Student: What is the target, and where does the binder sit on it?

Tutor: It is a DUF1450 domain-containing protein from Clostridium, possibly a single domain of it. A nanobody is modelled against a largely helical site, with some strand and loop residues.

Student: The target sequence is: MALHFCENNEYTDAAIEVLKKDIPESEINVEGCLGRCGECFCSGIAIINGNDATGDSLEELLEDIIKNLN

The starting nanobody is: EVQLVESGGGLVQPGGSLRLSCAASDYDLSDHLTGWYRQAPGKGREFVAAIFYPGYTVYADSVKGRFTISRDNSKNTVYLQMNSLRAEDTAVYYCAAKAPGSLEWGYWGQGTQVTVSS

Structure prediction before any mutation:
Amino acid sequence: MALHFCENNEYTDAAIEVLKKDIPESEINVEGCLGRCGECFCSGIAIINGNDATGDSLEELLEDIIKNLN
Amino acid sequence: EVQLVESGGGLVQPGGSLRLSCAASDYDLSDHLTGWYRQAPGKGREFVAAIFYPGYTVYADSVKGRFTISRDNSKNTVYLQMNSLRAEDTAVYYCAAKAPGSLEWGYWGQGTQVTVSS
């Protein structure tokens, strides 16, 4: 299972710092565009298990990521 | 064997407070994402709050400002302080901890009942 972040999003670095002990570095991928270029620049976005996680803040992004852990 | 044991549930009046505890054995909560979920009868399990390894916390919108998650590493315990309780908070509350090396909640407690009723 892999977690993908958009490198152009302002929340990516902070989210990775919060998650780094819970998710192995080999499972975290930072990419230029997740096929969602518009969303990548406008909102926090990550892909987890093939599902989108989004948020307008770090807290919202992390909450959405958590909801996709199941 | 990893075990998570919830306690502190009970019957409380609207506007009241309760503190739930999640004590872990054979697993160090200080280095892992730990969270609370709840499930009301006939409904799906709902995210409530979580605390990440560095101490960062997130909350569901429905509980933000009323509930506080915290961790006592010396007791290997995570707490959920619930204030200003409402009837809609009535549920079985479950503690969960993330399994190492995966994107899954690997460990769950048995649940503790919280009932908010006048």

How are mutations to the nanobody judged?

Tutor: Each step is compared with the parent, the best design so far. Every structure and every effect on binding comes from computation, with nothing measured at the bench.

Student: The first step pairs D31L with A50L. In CDR1, D31 forms a salt bridge with target K21, while A50 in CDR2 grazes target I66. What happens?

Tutor: Predicted binding is reduced. The variant cannot be placed reliably, so its contacts are unknown. Losing the charge pair or crowding position 50 could each be responsible.

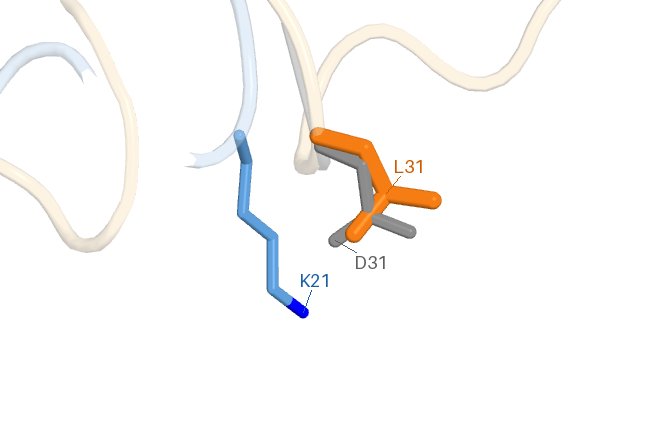
D31L, overlaid on the parent's pose near target K21, with the old side chain gray, the new one orange and target residues blue. Throughout, dashed lines are the polar contacts of just the one model drawn; the text goes by what most predictions agree on, which may be fewer bonds.

Student: L33 in CDR1 rests on target I66, and its backbone hydrogen-bonds to target D22. What does L33P do?

Tutor: It scores far below the parent and gives no dependable pose. Proline lacks an amide hydrogen and restricts the backbone, so it may break the bond to D22 or distort the loop.

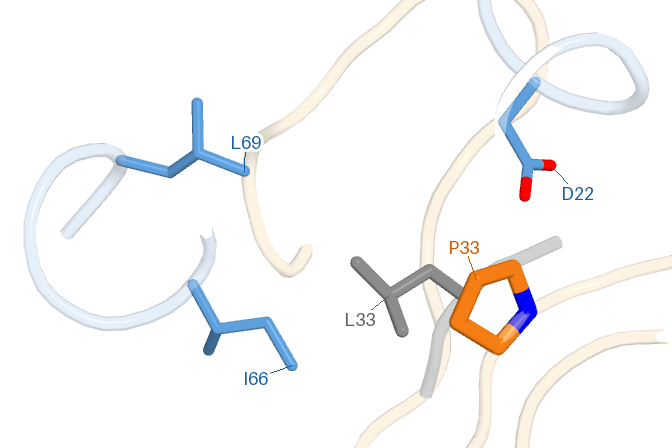
L33P beside target D22, I66 and L69.

Student: What about L33K at that position, together with Y53Q in CDR2, where the tyrosine lies against target K20 and K21?

Tutor: This is expected to be a much weaker binder, and its placement is uncertain. A charge beside the target's nonpolar I66 could be costly, but the two mutations cannot be separated.

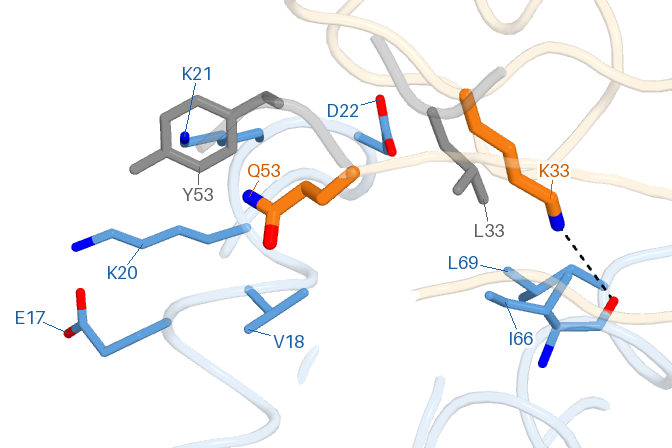
L33K and Y53Q with target K20, K21, D22 and I66.

Student: F52 in CDR2 touches target V18, L19, L62 and I66. How does F52E fare?

Tutor: It is predicted to destabilize the complex. No trustworthy pose emerges, but those four aliphatic residues would probably offer a carboxylate nothing in exchange for the water it sheds.

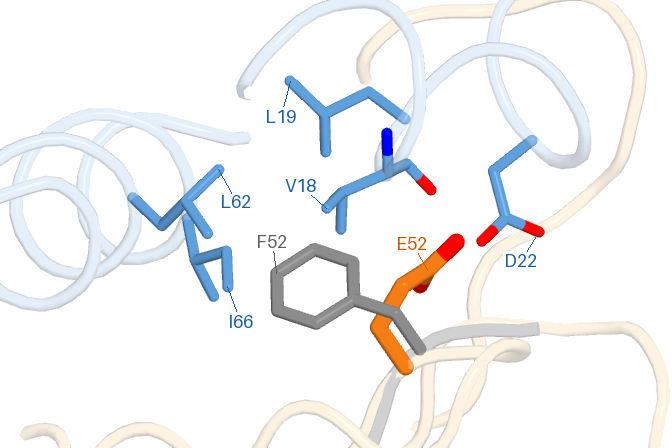
F52E among target V18, L19, L62 and I66.

Student: Next come Y56F and V58I in CDR2. Y56 contacts target V18, L58, E59 and L62, and the binder's V58 meets target E59.

Tutor: Predicted binding is essentially unchanged, so the parent stays. F56 keeps only target L58 and L62, while I58 spreads across target E59, E63 and I66. Losses at one position may offset gains at the other.

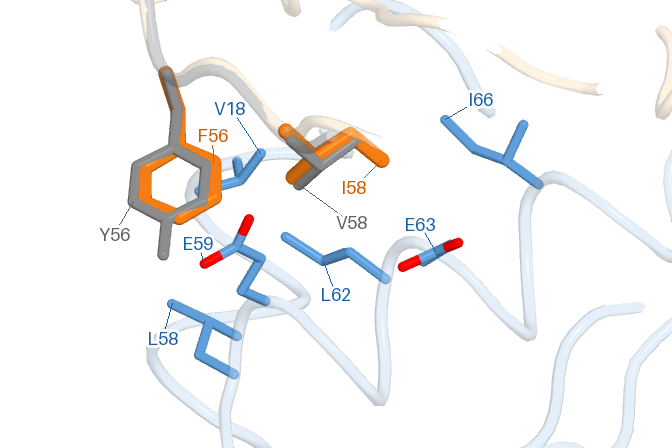
Y56F and V58I with target V18, L58, E59, L62, E63 and I66.

Student: In CDR3, L103 sits against target M1, A2 and I23. What comes of L103I?

Tutor: It scores about level with the parent and is not kept. Isoleucine touches target M1, I23, E27 and N49, apparently trading one set of contacts for a comparable one.

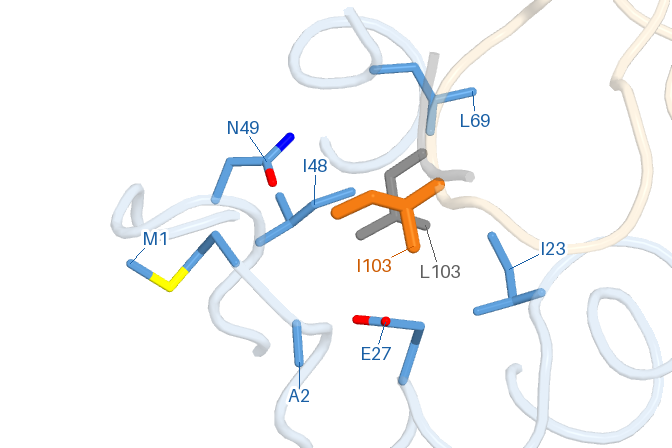
L103I near target M1, A2, I23, E27 and N49.

Student: G101, also in CDR3, only brushes target D22 and P24. And G101N?

Tutor: Expected affinity holds steady, and the starting design remains the parent. Asparagine settles against target P24, but that contact seems to add little.

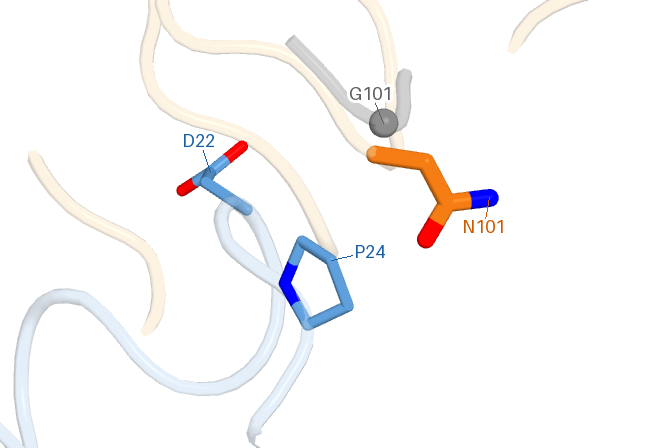
G101N beside target D22 and P24.

Student: Y53A removes the ring that lies on target K20 and K21. What is the result?

Tutor: Predicted binding is improved, and Y53A is carried forward. Alanine still touches K21, and its backbone now hydrogen-bonds to target D22. Elsewhere, binder L103 gains packing and a backbone hydrogen bond with target N49, while Y56 loses contact with target E59. Removing the bulky ring may let the nanobody settle into a better fit.

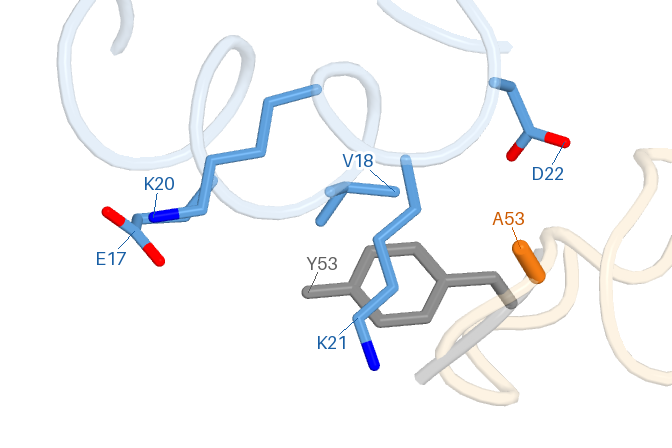
Y53A with target V18, K20, K21 and D22.

Student: In this parent, L33 touches target D22 and I66, and Y56 touches target V18, L58 and L62. How do L33F and Y56L compare?

Tutor: They score about the same as the parent, and neither is retained. F33 keeps the backbone bond to D22 and adds target L19, I23 and L69, whereas L56 holds only L62. Around target D22, the binder's hydrogen bonds rearrange, with H32 gaining one and A53 losing its own. These changes may cancel out.

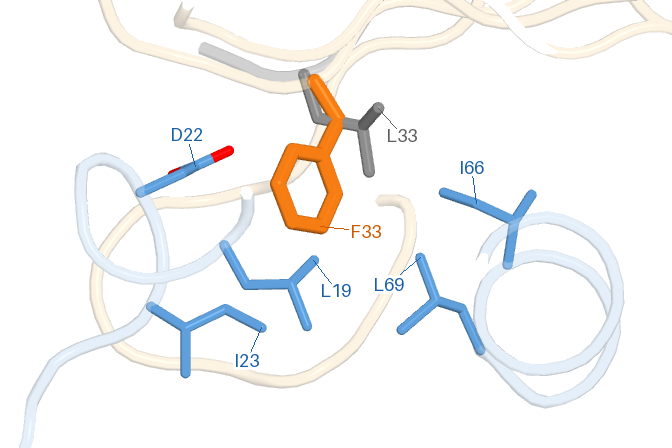
L33F among target L19, D22, I23, I66 and L69.

Student: G101 now has just a glancing contact with target P24. What does G101Y do?

Tutor: It is expected to enhance affinity, and it joins Y53A in the parent. Tyrosine also only skims P24, and binder W105 loses its contact with target I66, so the contacts do not explain the gain.

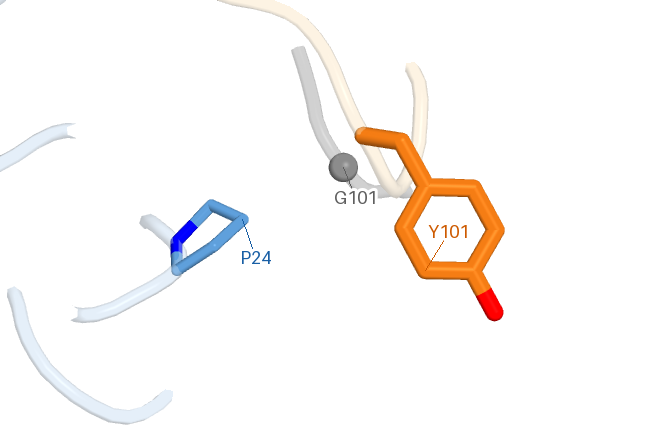
G101Y near target P24.

Student: Then T57S with K98W. T57 in CDR2 hardly reaches target E59, while K98 in CDR3 leans on target D22 and hydrogen-bonds to its backbone.

Tutor: Predicted binding is effectively unchanged, so the parent stands. S57 has no stable contact. W98 preserves both interactions with D22 and adds target M1, I23 and L69, but binder L103 shifts off target A2 and I23. The tryptophan may partly be taking over surface that was already covered.

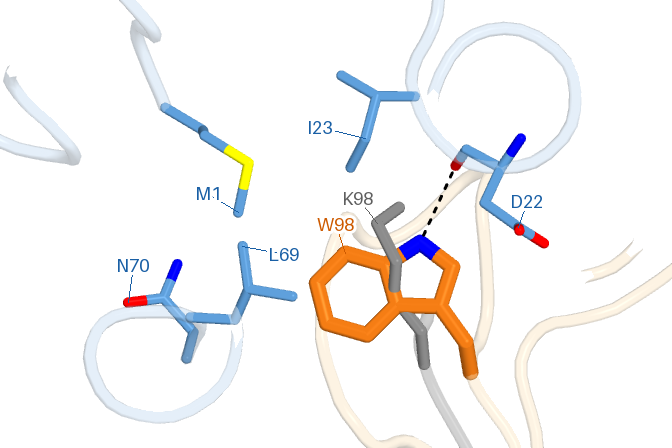
K98W with target M1, D22, I23 and L69.

Student: L103 now contacts target A2, I23 and N49, with backbone hydrogen bonds to target N49 and N70. What does L103I do in this setting?

Tutor: This time it scores below the parent. Isoleucine touches target M1, A2, I23 and E27, but both hydrogen bonds disappear. Its branch close to the backbone may disfavor that arrangement. The starting design had neither bond to lose, which could explain why the same mutation was neutral there.

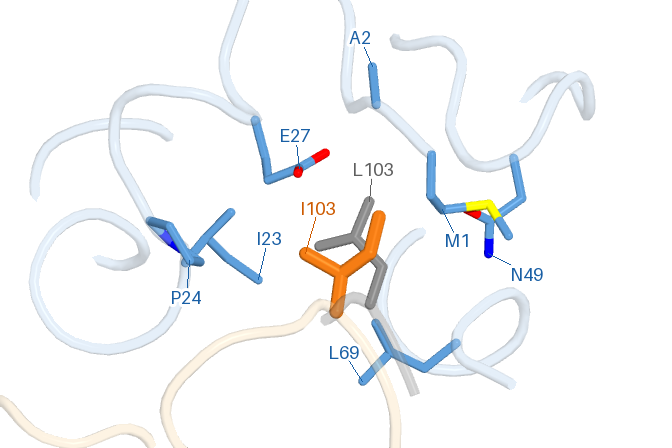
L103I beside target M1, A2, I23, E27 and N49.

Student: The backbone of binder Y59, in CDR2, hydrogen-bonds to target E59. What about Y59S?

Tutor: The complex is predicted to be about as stable, and the mutation is not adopted. Serine loses the bond and only grazes target E59 and E63, suggesting that neither the ring nor that bond is essential.

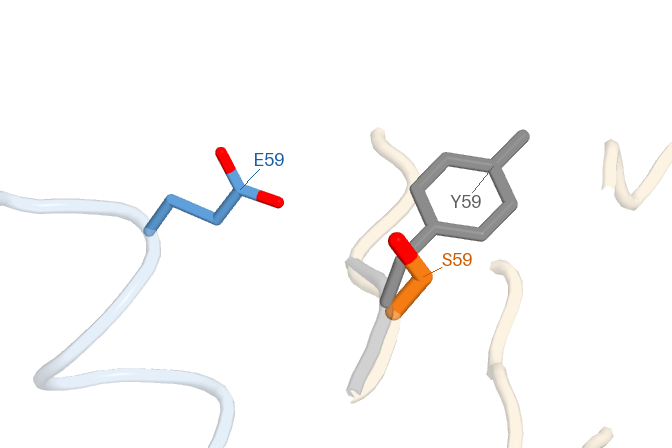
Y59S next to target E59.

Student: L103G takes away the side chain that meets target A2, I23 and N49. How does it score?

Tutor: Below the parent. Glycine retains just the backbone bond with target N70, and binder K98 loses its hold on target D22. The leucine probably both covers nonpolar surface and steadies CDR3.

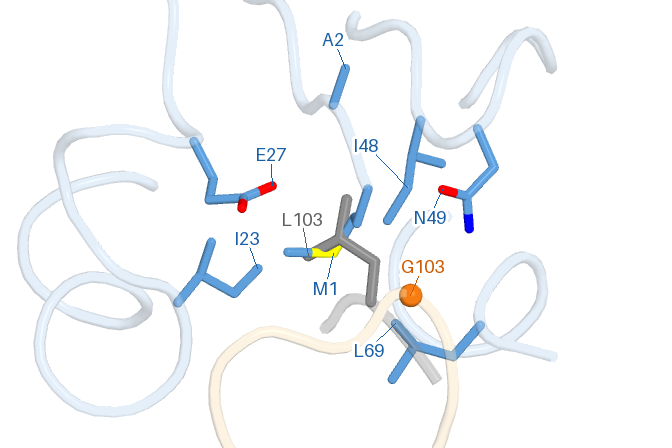
L103G with target A2, I23, I48 and N49.

Student: The binder's V58 lies against target E59 and E63. What follows from V58G?

Tutor: It is expected to reduce affinity. Glycine scarcely reaches E63, binder F47 loses that residue too, and A53 lets go of target K21 and D22. Some contacts form elsewhere, but the valine seems to help seat this whole face of the nanobody.

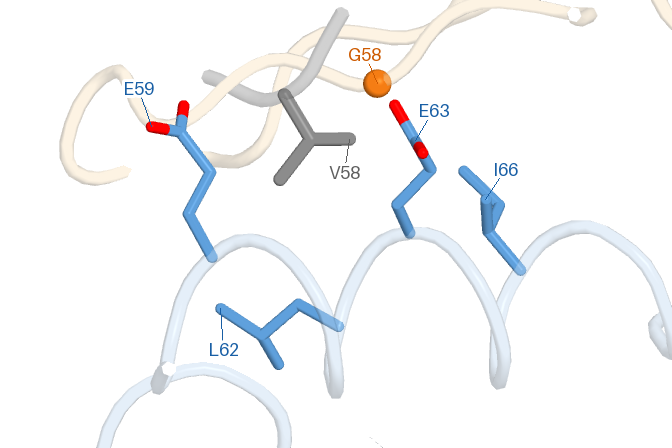
V58G near target E59, L62, E63 and I66.

Student: And L103D, which puts an acid where leucine touches target A2, I23 and N49?

Tutor: That variant is expected to be a weaker binder. Aspartate contacts target M1 and hydrogen-bonds to its backbone, but the leucine's interactions are gone, and K98 again releases target D22. A short, charged side chain is probably a poor match for this mostly nonpolar patch.

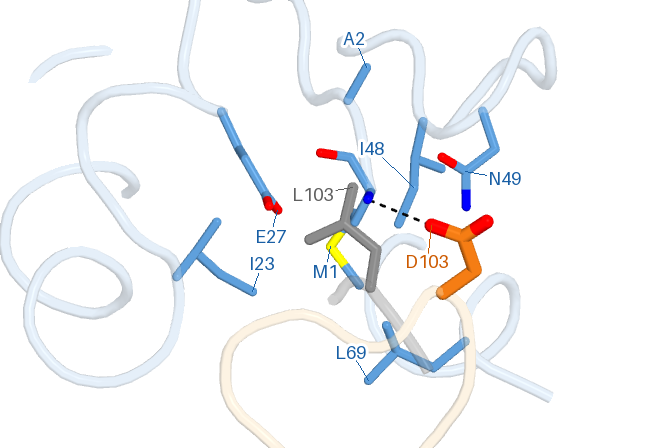
L103D with target M1, A2, I23 and N49.

Student: F52W and P54S come together in CDR2. F52 sits on target V18, L19, L62 and I66, and P54 on target V18. What is the outcome?

Tutor: The pair is predicted to stabilize the complex, and both enter the parent. W52 keeps those contacts and adds target D22. S54 still touches V18 and now hydrogen-bonds to its backbone. In CDR3, L103 gains target L3, and W105 regains target I66. The larger ring, the new hydrogen bond or both could be responsible, since neither mutation is tested alone.

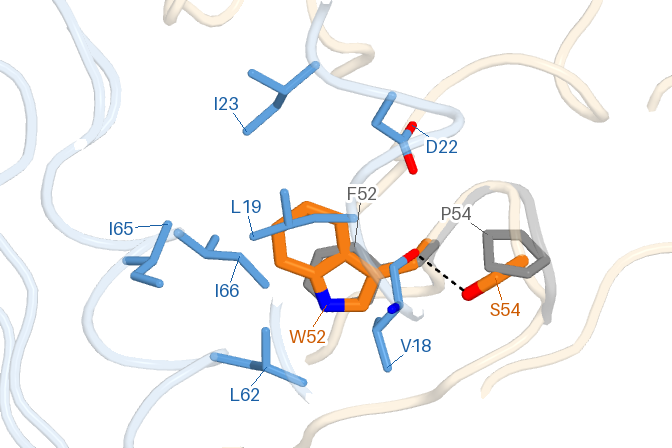
F52W and P54S among target V18, L19, D22, L62 and I66.

Student: What about K98L with E104R? K98 still touches target D22 and bonds to its backbone, and E104 in CDR3 rests on target N70.

Tutor: Predicted binding is reduced. L98 touches target L69 instead of D22, R104 stays on N70, and binder W105 loses target I66. Unlike lysine or tryptophan, leucine has no side-chain hydrogen-bond donor, which may matter, although the charge reversal at 104 could also contribute.

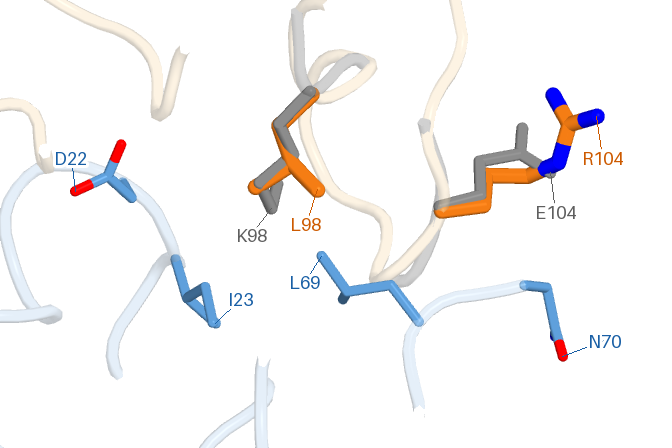
K98L and E104R with target D22, I23, L69 and N70.

Student: Which design comes out best overall?

Tutor: The one carrying F52W, Y53A, P54S and G101Y. It scores far above the starting nanobody, and its interface is predicted with moderate confidence.

Its sequence is: EVQLVESGGGLVQPGGSLRLSCAASDYDLSDHLTGWYRQAPGKGREFVAAIWASGYTVYADSVKGRFTISRDNSKNTVYLQMNSLRAEDTAVYYCAAKAPYSLEWGYWGQGTQVTVSS

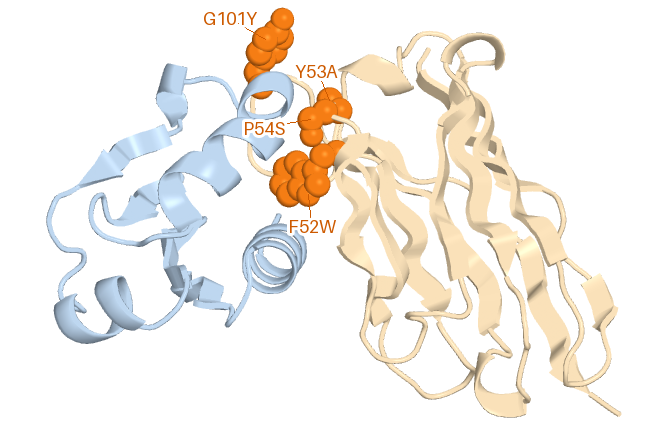
The whole final complex, with the target pale blue, the binder pale orange and the side chains that differ from the start as orange spheres.

Student: So what does this target want from a binder?

Tutor: The predictions favor an aromatic residue at binder position 52, covering target V18, L19, L62 and I66. Beside it they favor small residues: alanine at 53, and serine at 54 when paired with W52. Binder L33, Y56, V58 and framework F47 extend the packing along the helices.

In the best model, target D22 is a polar anchor, hydrogen-bonded by the binder's backbone at 33 and 53 and by a side-chain donor at 98. Further along CDR3, the predictions prefer leucine at 103, against target A2, L3, I23 and I48, with its backbone bonded to target N49 and N70. Binder W105 covers target I66 and L69, and tyrosine is favored at 101 for reasons that remain unclear.

They disfavor an acid at 52 or 103, proline at 33, glycine at 58 or 103, and isoleucine at 103 once those backbone bonds have formed. Extra contacts alone often leave predicted binding unchanged, so each gain has to be weighed against what its neighbors lose.